# Nanobody mutations at the interface with a bacterial DUF7768 domain-containing protein

The target is a DUF7768 domain-containing protein from bacteria.

Target sequence: MNITKTNETNIEQKKSEEKKIVFICSPFAGDIEGNTERARRYGRFAVTKNAIPIIPHLMYPQFLCEDEPEERKLGLAMGLVLLSKCQELWVFGGKVTSGMAVEIDKAKSVNMPIRYFDTHCKPVGGMR

Starting nanobody, numbered sequentially along the chain: EVQLVESGGGLVQAGGSLRLSCVASGIDYGSDFSAWYRQPPGNERDWVATIFDGVEFLADSVKGRFTVSRDNAKNTLYLQMNSLEPEDTATYYCWDEPVGIWGQGTLVTVSS

In silico complex, binder last:
């Protein structure tokens, strides 16, 4: 279909301005209440950067039982499926946890861009 | 009740090797999502290695030197540590993600 050059140009400009879908990678286990509050802040930060945040560890605990080991594993597995549909991985905090390591490795295996931030949402070069 | 017990720590010279074990007891410990962390003296606990669904994940600082494995028949998680450096000195803890428990830790001291 040959759309007019003006219409094609406008469509391409609109597509280049579309928001990126980003996966929010941050701690959850351990200090669940504190990690949940921090994850909310990371989600808001992504919104302020004109991104669409995907935060499975804010979503799945609403209907999966955190105390059930198989549901804990299921949440991570479903999160990895969602990660595969995101454009970037955004990693927050100063430490990598066991669950975050799995997500980071998945992103690396598919050459997904990874951005690192501290707990105050400031860019950093990487994590320990 | 579920317990994790680490063993195999000790004093070793730089360049040496150690193998740590974490034995789980108390339930049918069929977890395929287990990890090693370490706590250097005076510092916070850091992630070292994870085994998830039979796949090994390693922190960058230990890649090429450490490996993690699991023997399900023995309910035991292993950490093979080679080419040890003084910076590897720490108390090593195993962690079971689905149950959410820690072991008591085993001390590894690497002398220069």
């Amino acid at each position: 279909m040959n759309i007019t050059k003006t219409n094609e140009t406008n469509i391409e400009q609109k597509k280049s301005e579309e928001k990126k879908i980003v996966f929010i990678c941050s701690p959850f286990a351990g200090d669940i209440e504190g990690n949940t509050e921090r994850a909310r802040r990371y989600g808001r930060f992504a919104v302020t950067k004109n991104a669409i945040p995907i935060i499975p560890h804010l979503m799945y605990p609403q209907f999966l039982c955190e105390d059930e080991p198989e549901e804990r594993k299921l949440g991570l597995a479903m999160g990895l499926v969602l990660l595969s549909k995101c454009q970037e991985l955004w990693v927050f905090g100063g430490k990598v946890t066991s669950g975050m390591a799995v997500e980071i490795d998945k992103a690396k295996s598919v050459n997904m861009p990874i951005r690192y931030f501290d707990t105050h949402c400031k860019p950093v070069g990487g994590m320990r | 009740e579920v317990q994790l017990v680490e063993s195999g720590g000790g004093l070793v010279q730089a360049g040496g090797s150690l193998r740590l074990s974490c034995v789980a007891s108390g339930i049918d410990y069929g977890s395929d999502f287990s990890a090693w962390y370490r706590q250097p003296p005076g510092n916070e606990r850091d992630w070292v290695a994870t085994i998830f669904d039979g796949v090994e994940f390693l922190a960058d600082s230990v890649k090429g030197r450490f490996t993690v494995s699991r023997d399900n028949a023995k309910n035991t998680l292993y950490l093979q540590m080679n080419s040890l450096e003084p910076e590897d000195t720490a108390t090593y803890y195993c962690w079971d993600e689905p149950v959410g428990i820690w072991g008591q830790g085993t001390l590894v001291t690497v002398s220069s």

All structures and effects on binding described here are computed predictions, not laboratory measurements.

## CDR3 and the CDR1–CDR2 face

Round 1 introduces p.Pro98Trp into the binder's CDR3, where the proline rests against target Pro69. Under this variant, interaction with the target is predicted to be favoured. Trp98 lies against target Arg72, Lys73 and Leu76 and forms a backbone hydrogen bond to Arg72, while binder Phe33 gains contact with target Val102. The broad indole probably covers the leucine and the aliphatic stems of the basic residues, which proline does not reach. This variant becomes the incumbent.

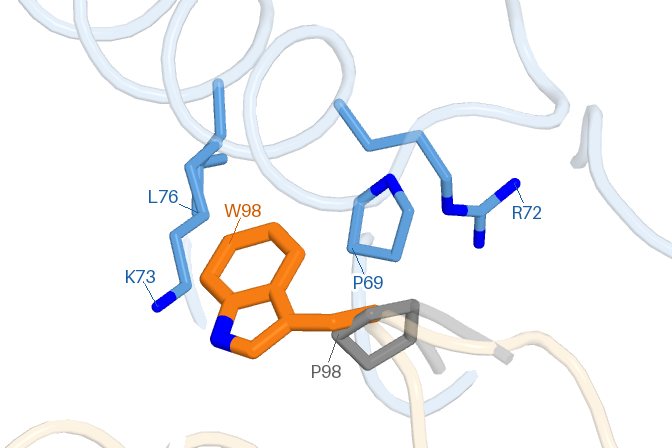
The p.Pro98Trp site, with the old side chain in gray, the new one in orange, and target Pro69, Arg72, Lys73 and Leu76 in blue. Only one of the repeated predictions is pictured each time, with dashes for its possible hydrogen bonds; the discussion ignores those that don't recur across predictions.

Round 2 tests p.Tyr29Trp/p.Thr50Phe. In the incumbent, Tyr29 of CDR1 contacts target Pro69, and Thr50 of CDR2 hydrogen-bonds to target Ser98. The variant's predicted engagement with the target fades sharply. No reliable bound arrangement emerges, so new contacts cannot be assigned. Phenylalanine removes a hydrogen-bonding hydroxyl and adds bulk, but either mutation could be responsible.

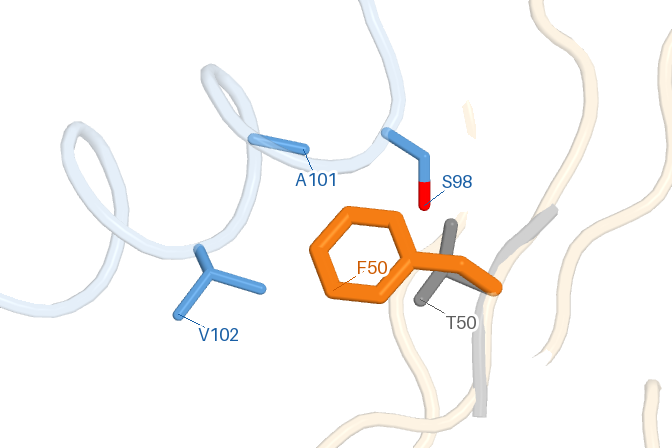
The p.Thr50Phe mutation, superposed on the incumbent's pose, with target Ser98, Ala101 and Val102.

Round 3 applies p.Tyr29Ser/p.Phe52Tyr, altering the binder tyrosine beside target Pro69 and a CDR2 ring that sits on target Leu76 and Val102. The variant is expected to bind much worse, and the model cannot place it with confidence. Lost aromatic packing at position 29 and a new hydroxyl near nonpolar residues are both possible causes, which this round does not separate.

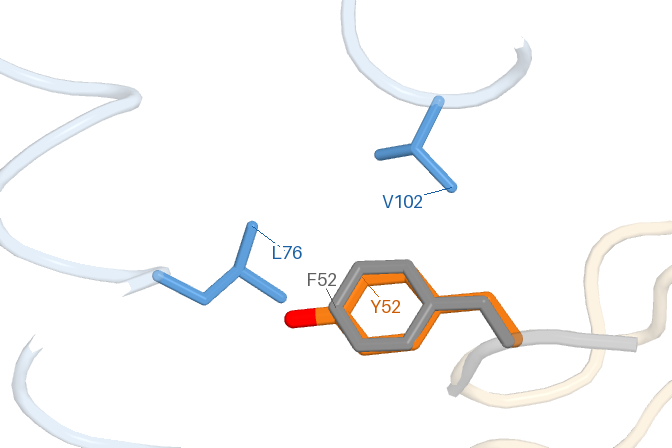
The p.Phe52Tyr mutation, superposed on the incumbent's pose, with target Leu76 and Val102.

Round 4 makes p.Phe52Trp alone, at the same contact with target Leu76 and Val102. According to the structural model, the mutation greatly decreases binding. The docking is again uncertain, and a reasonable inference is that the fused ring is too wide for the space phenylalanine occupies.

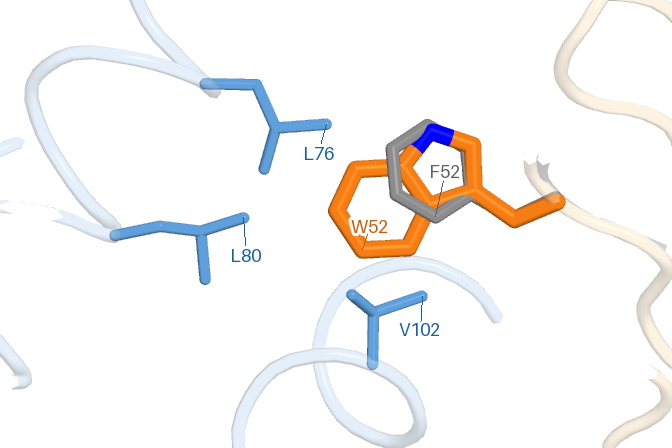
The p.Phe52Trp mutation, superposed on the incumbent's pose, with target Leu76, Leu80 and Val102.

Round 5 introduces p.Gly100Ser at a CDR3 glycine that only grazes target Arg72. Under this variant, interaction is predicted to be strongly disfavoured. Ser100 finds no consistent partner, and binder Trp98 loses its backbone hydrogen bond to target Arg72. Serine may shift the loop while offering no compensating contact.

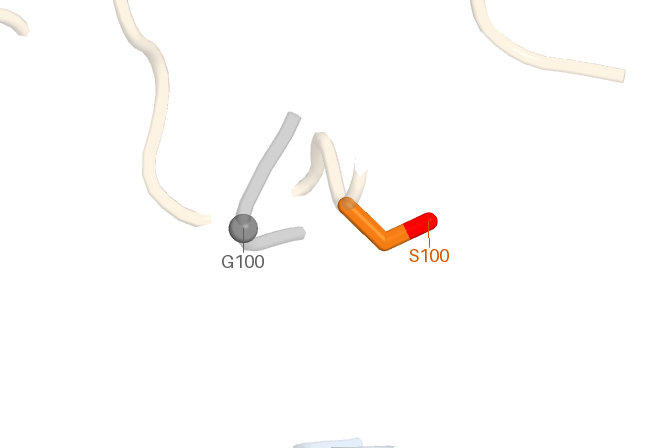
The p.Gly100Ser site, with the incumbent superposed on the variant's pose and no target residue near enough to draw.

Round 6 replaces the same glycine near target Arg72 through p.Gly100Arg. The variant's modelled engagement with the target intensifies. Arg100 forms a salt bridge with target Glu66 and lies along target Ala29 and Arg72. Its reach to the acidic loop residue, which serine lacks, appears to outweigh any repulsion from Arg72. The mutation joins p.Pro98Trp in the incumbent.

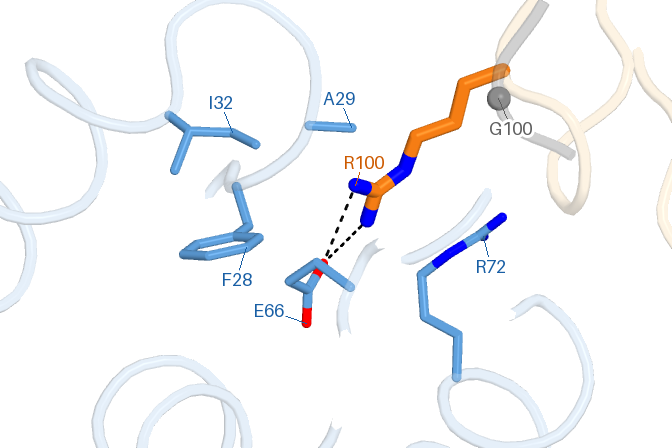
The p.Gly100Arg site with target Phe28, Ala29, Ile32, Glu66 and Arg72.

Round 7 tests p.Phe33His/p.Trp98Asp. Phe33 of CDR1 contacts target Leu76, Ser98 and Val102, while binder Trp98 covers target Arg72, Lys73 and Leu76. The variant is predicted to bind far more weakly. His33 hydrogen-bonds to target Ser98 and Asp98 touches target Pro69, but the former contacts of both rings disappear. Binder Asp60 gains a salt bridge with target Lys108, and binder Arg100 leaves target Ala29. The polar gains probably cannot replace the lost nonpolar packing, although each mutation's share is unknown.

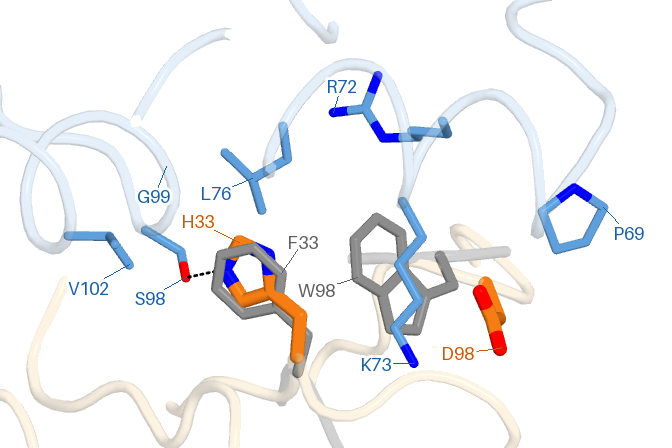
The p.Phe33His/p.Trp98Asp sites with target Pro69, Arg72, Lys73, Leu76, Ser98 and Val102.

## CDR2 and the target helix around Val102

Round 8 applies p.Thr50Trp/p.Phe52Trp, replacing the hydrogen-bond partner of target Ser98 and the ring on target Leu76 and Val102. According to the structural model, the pair greatly decreases binding. No dependable complex is obtained. Crowding is plausible, but because p.Phe52Trp is damaging alone in round 4, the effect of Trp50 remains unresolved.

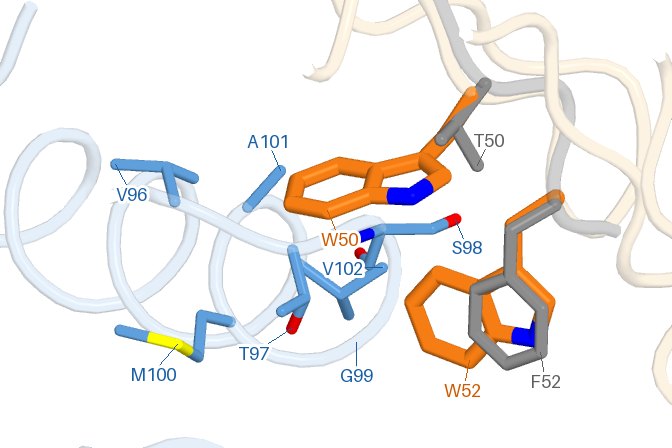
The p.Thr50Trp/p.Phe52Trp mutations, superposed on the incumbent's pose, with target Val96 through Val102.

Round 9 introduces p.Phe57Trp in CDR2, where phenylalanine leans on target Val102 and Asp105. Under this variant, interaction is expected to be heavily disfavoured. Trp57 keeps both contacts and adds a hydrogen bond to Asp105, so the contacts do not explain the result. The larger ring may be difficult to accommodate.

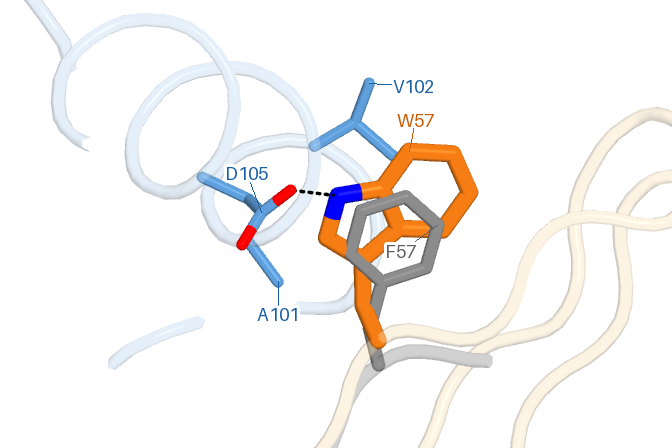
The p.Phe57Trp site with target Ala101, Val102 and Asp105.

Round 10 tests p.Phe57Asn at the same contact with target Val102 and Asp105. The variant's predicted engagement remains about steady. Asn57 touches Asp105 but no longer Val102, suggesting that an aromatic ring is dispensable here. The incumbent keeps Phe57.

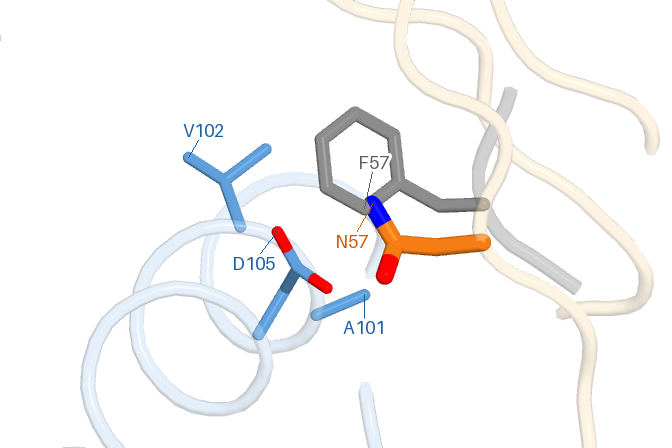
The p.Phe57Asn site with target Ala101, Val102 and Asp105.

Round 11 applies p.Asp53Glu/p.Phe57Leu within CDR2. Binder Asp53 has no persistent target contact, whereas Phe57 meets target Val102 and Asp105. The variant is computed to bind the target better. Glu53 also lacks a stable partner, while Leu57 retains the earlier contacts and adds target Ala101. A branched aliphatic side chain may fit this helix more closely, but neither mutation is tested alone, so the gain belongs to the pair. Both enter the incumbent.

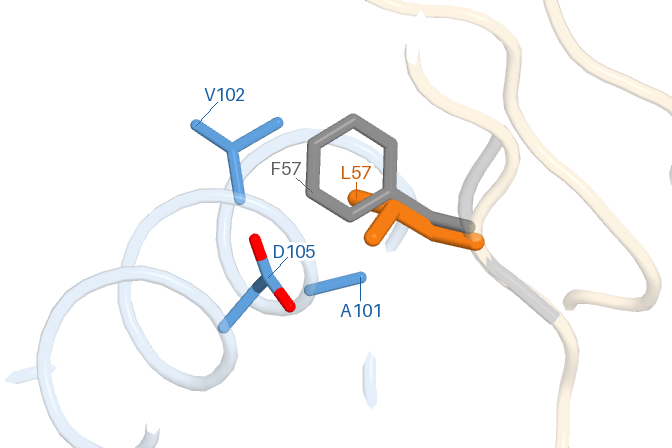
The p.Phe57Leu site with target Ala101, Val102 and Asp105.

Round 12 tests p.Phe52Tyr/p.Leu57Tyr. Binder Phe52 lies on target Leu76 and Val102, and binder Leu57 on target Ala101, Val102 and Asp105. According to the structural model, the pair leaves binding essentially unaffected. Each tyrosine preserves its predecessor's contacts, suggesting that a single ring fits at either position. The incumbent stands.

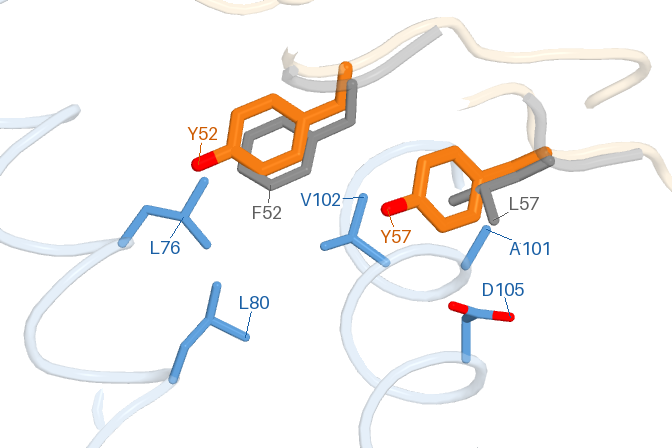
The p.Phe52Tyr/p.Leu57Tyr sites with target Leu76, Leu80, Ala101, Val102 and Asp105.

Round 13 isolates p.Phe52Tyr, opposite target Leu76 and Val102. Under this variant, interaction is predicted to be largely unaffected. Tyr52 keeps both contacts, and the incumbent retains phenylalanine. The apparent tolerance of the hydroxyl points to p.Tyr29Ser as the likelier cause of the loss in round 3, although the binder has since changed elsewhere.

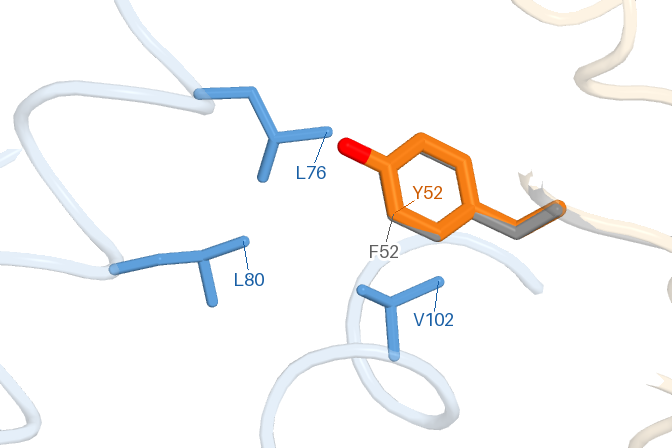
The p.Phe52Tyr site with target Leu76, Leu80 and Val102.

## CDR positions facing target Pro69, Val102 and Ser98

Round 14 applies p.Leu57Tyr/p.Val99Arg. Binder Leu57 contacts target Ala101, Val102 and Asp105, while Val99 of CDR3 just brushes target Pro69 and Arg72. The variant's modelled engagement holds roughly steady. Both new residues reproduce the old contacts, and binder Lys63 is no longer close to the like-charged target Lys108. Relieving that pairing brings no evident net benefit, and neither mutation is kept.

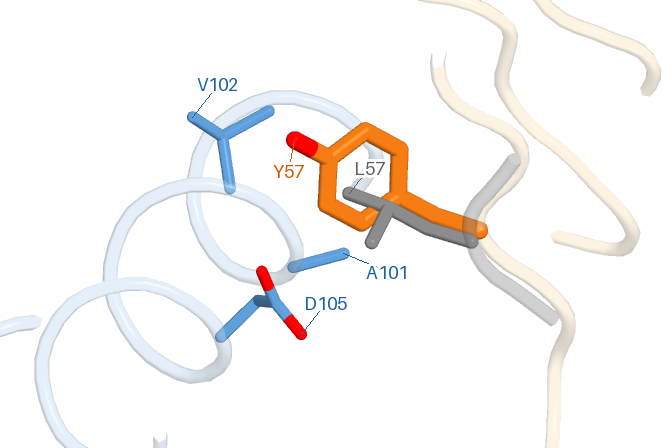
The p.Leu57Tyr site with target Ala101, Val102 and Asp105.

Round 15 tests p.Val99Arg alone, at the marginal contact with target Pro69 and Arg72. The variant is expected to bind about as well as the incumbent. Arg99 only skims Pro69, and binder Glu97 regains a salt bridge to target Arg72 seen in the starting design. Unlike binder Arg100, this arginine finds no acidic partner on the target, which may explain its neutrality. It is not carried forward.

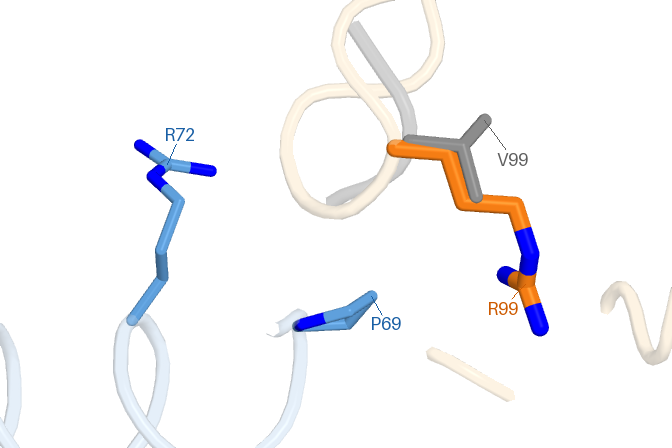
The p.Val99Arg site with target Pro69 and Arg72.

Round 16 introduces p.Gly30Met at a CDR1 position with no regular target contact. According to the structural model, the mutation sharply decreases binding. Met30 makes no lasting contact either, so the interface offers no direct explanation. The loop may depend on glycine's small size or backbone freedom.

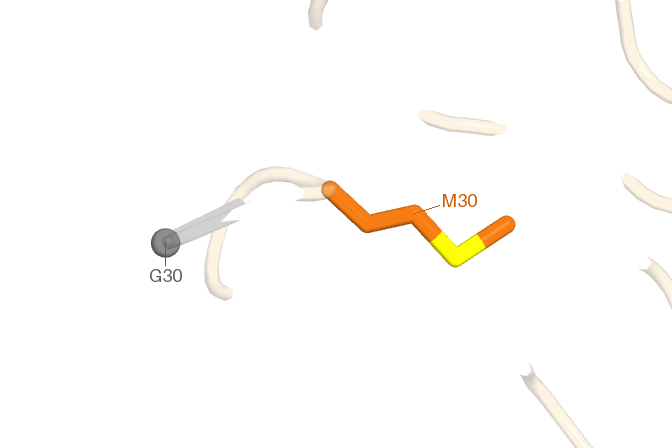
The p.Gly30Met site, with the incumbent superposed on the variant's pose and no target residue near enough to draw.

Round 17 tests p.Phe52Val/p.Trp98Tyr. Binder Phe52 covers target Leu76 and Val102, and binder Trp98 spans target Arg72, Lys73 and Leu76. Under this variant, interaction is predicted to be disfavoured. Val52 scarcely reaches Val102, and Tyr98 keeps Lys73 and Leu76 but loses both packing and hydrogen bonding with Arg72. Binder Phe33 also leaves target Ser98, although binder Trp95 meets target Ala29 and binder Glu97 forms a salt bridge with target Arg72. The smaller side chains probably cover the helices less fully, though their separate effects are unknown.

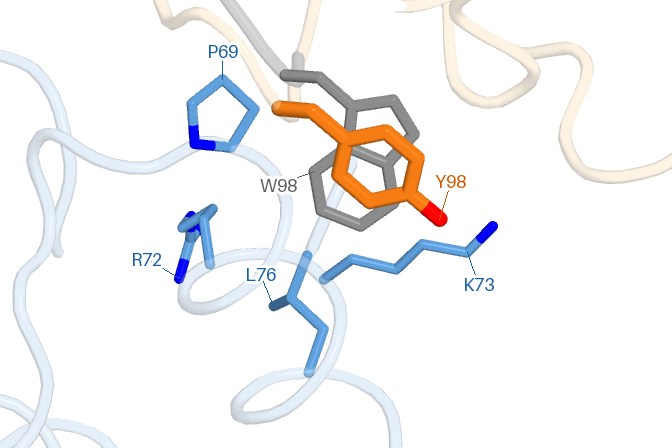
The p.Trp98Tyr site with target Pro69, Arg72, Lys73 and Leu76.

Round 18 introduces p.Ala35Ile in CDR1, where alanine lightly touches target Ser98. The variant's computed engagement with the target falls steeply. Ile35 now presses against Ser98, while binder framework residue Tyr37 loses its packing and its hydrogen bond to that serine's backbone. The added bulk probably holds the target loop away from Tyr37.

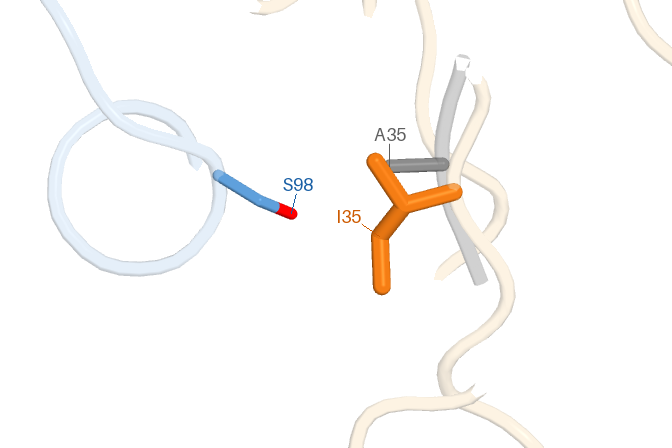
The p.Ala35Ile site with target Ser98.

## The whole interface

The best design is the round 11 incumbent, p.Asp53Glu/p.Phe57Leu/p.Pro98Trp/p.Gly100Arg. It is predicted to bind far better than the starting nanobody, and its interface is modelled with confidence.

Final sequence: EVQLVESGGGLVQAGGSLRLSCVASGIDYGSDFSAWYRQPPGNERDWVATIFEGVELLADSVKGRFTVSRDNAKNTLYLQMNSLEPEDTATYYCWDEWVRIWGQGTLVTVSS

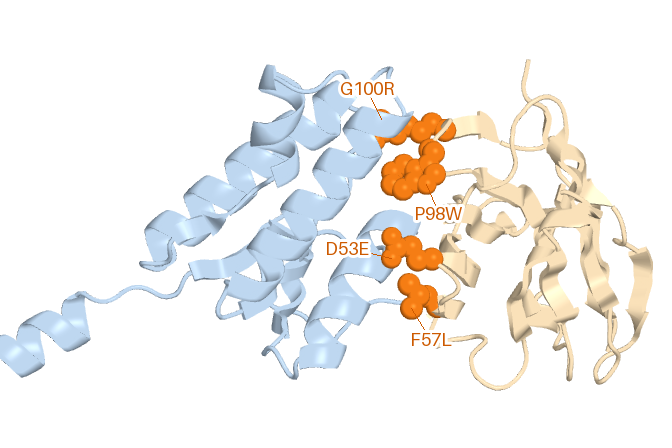
The final complex, with the target in pale blue, the binder in pale orange, and side chains that differ from the start as orange spheres.

The predictions favour nonpolar cover over the target helices bearing Leu76 and Val102. On the binder, this means tryptophan at 98, phenylalanine at 33, and phenylalanine or tyrosine at 52. Position 57 is more permissive: leucine, introduced together with Glu53, serves well, and tyrosine appears comparable. Arginine is favoured at 100, where it reaches target Glu66, but adds nothing evident at 99.

Around the target's Ser98 loop, the predictions favour keeping binder Ala35 small and preserving the hydrogen bonds from Tyr37 and Thr50. The binder framework also supplies Trp47 against target Val96, Thr97, Ser98 and Ala101, and the acidic Glu44 and Asp46 opposite target Lys95, although no round varies these residues.

The predictions disfavour tryptophan at binder positions 52 and 57, isoleucine at 35, methionine at 30 and serine at 100. Evidence from paired mutations also argues against replacing Tyr29, putting an aromatic ring at 50, or exchanging the rings at 33, 52 and 98 for smaller side chains.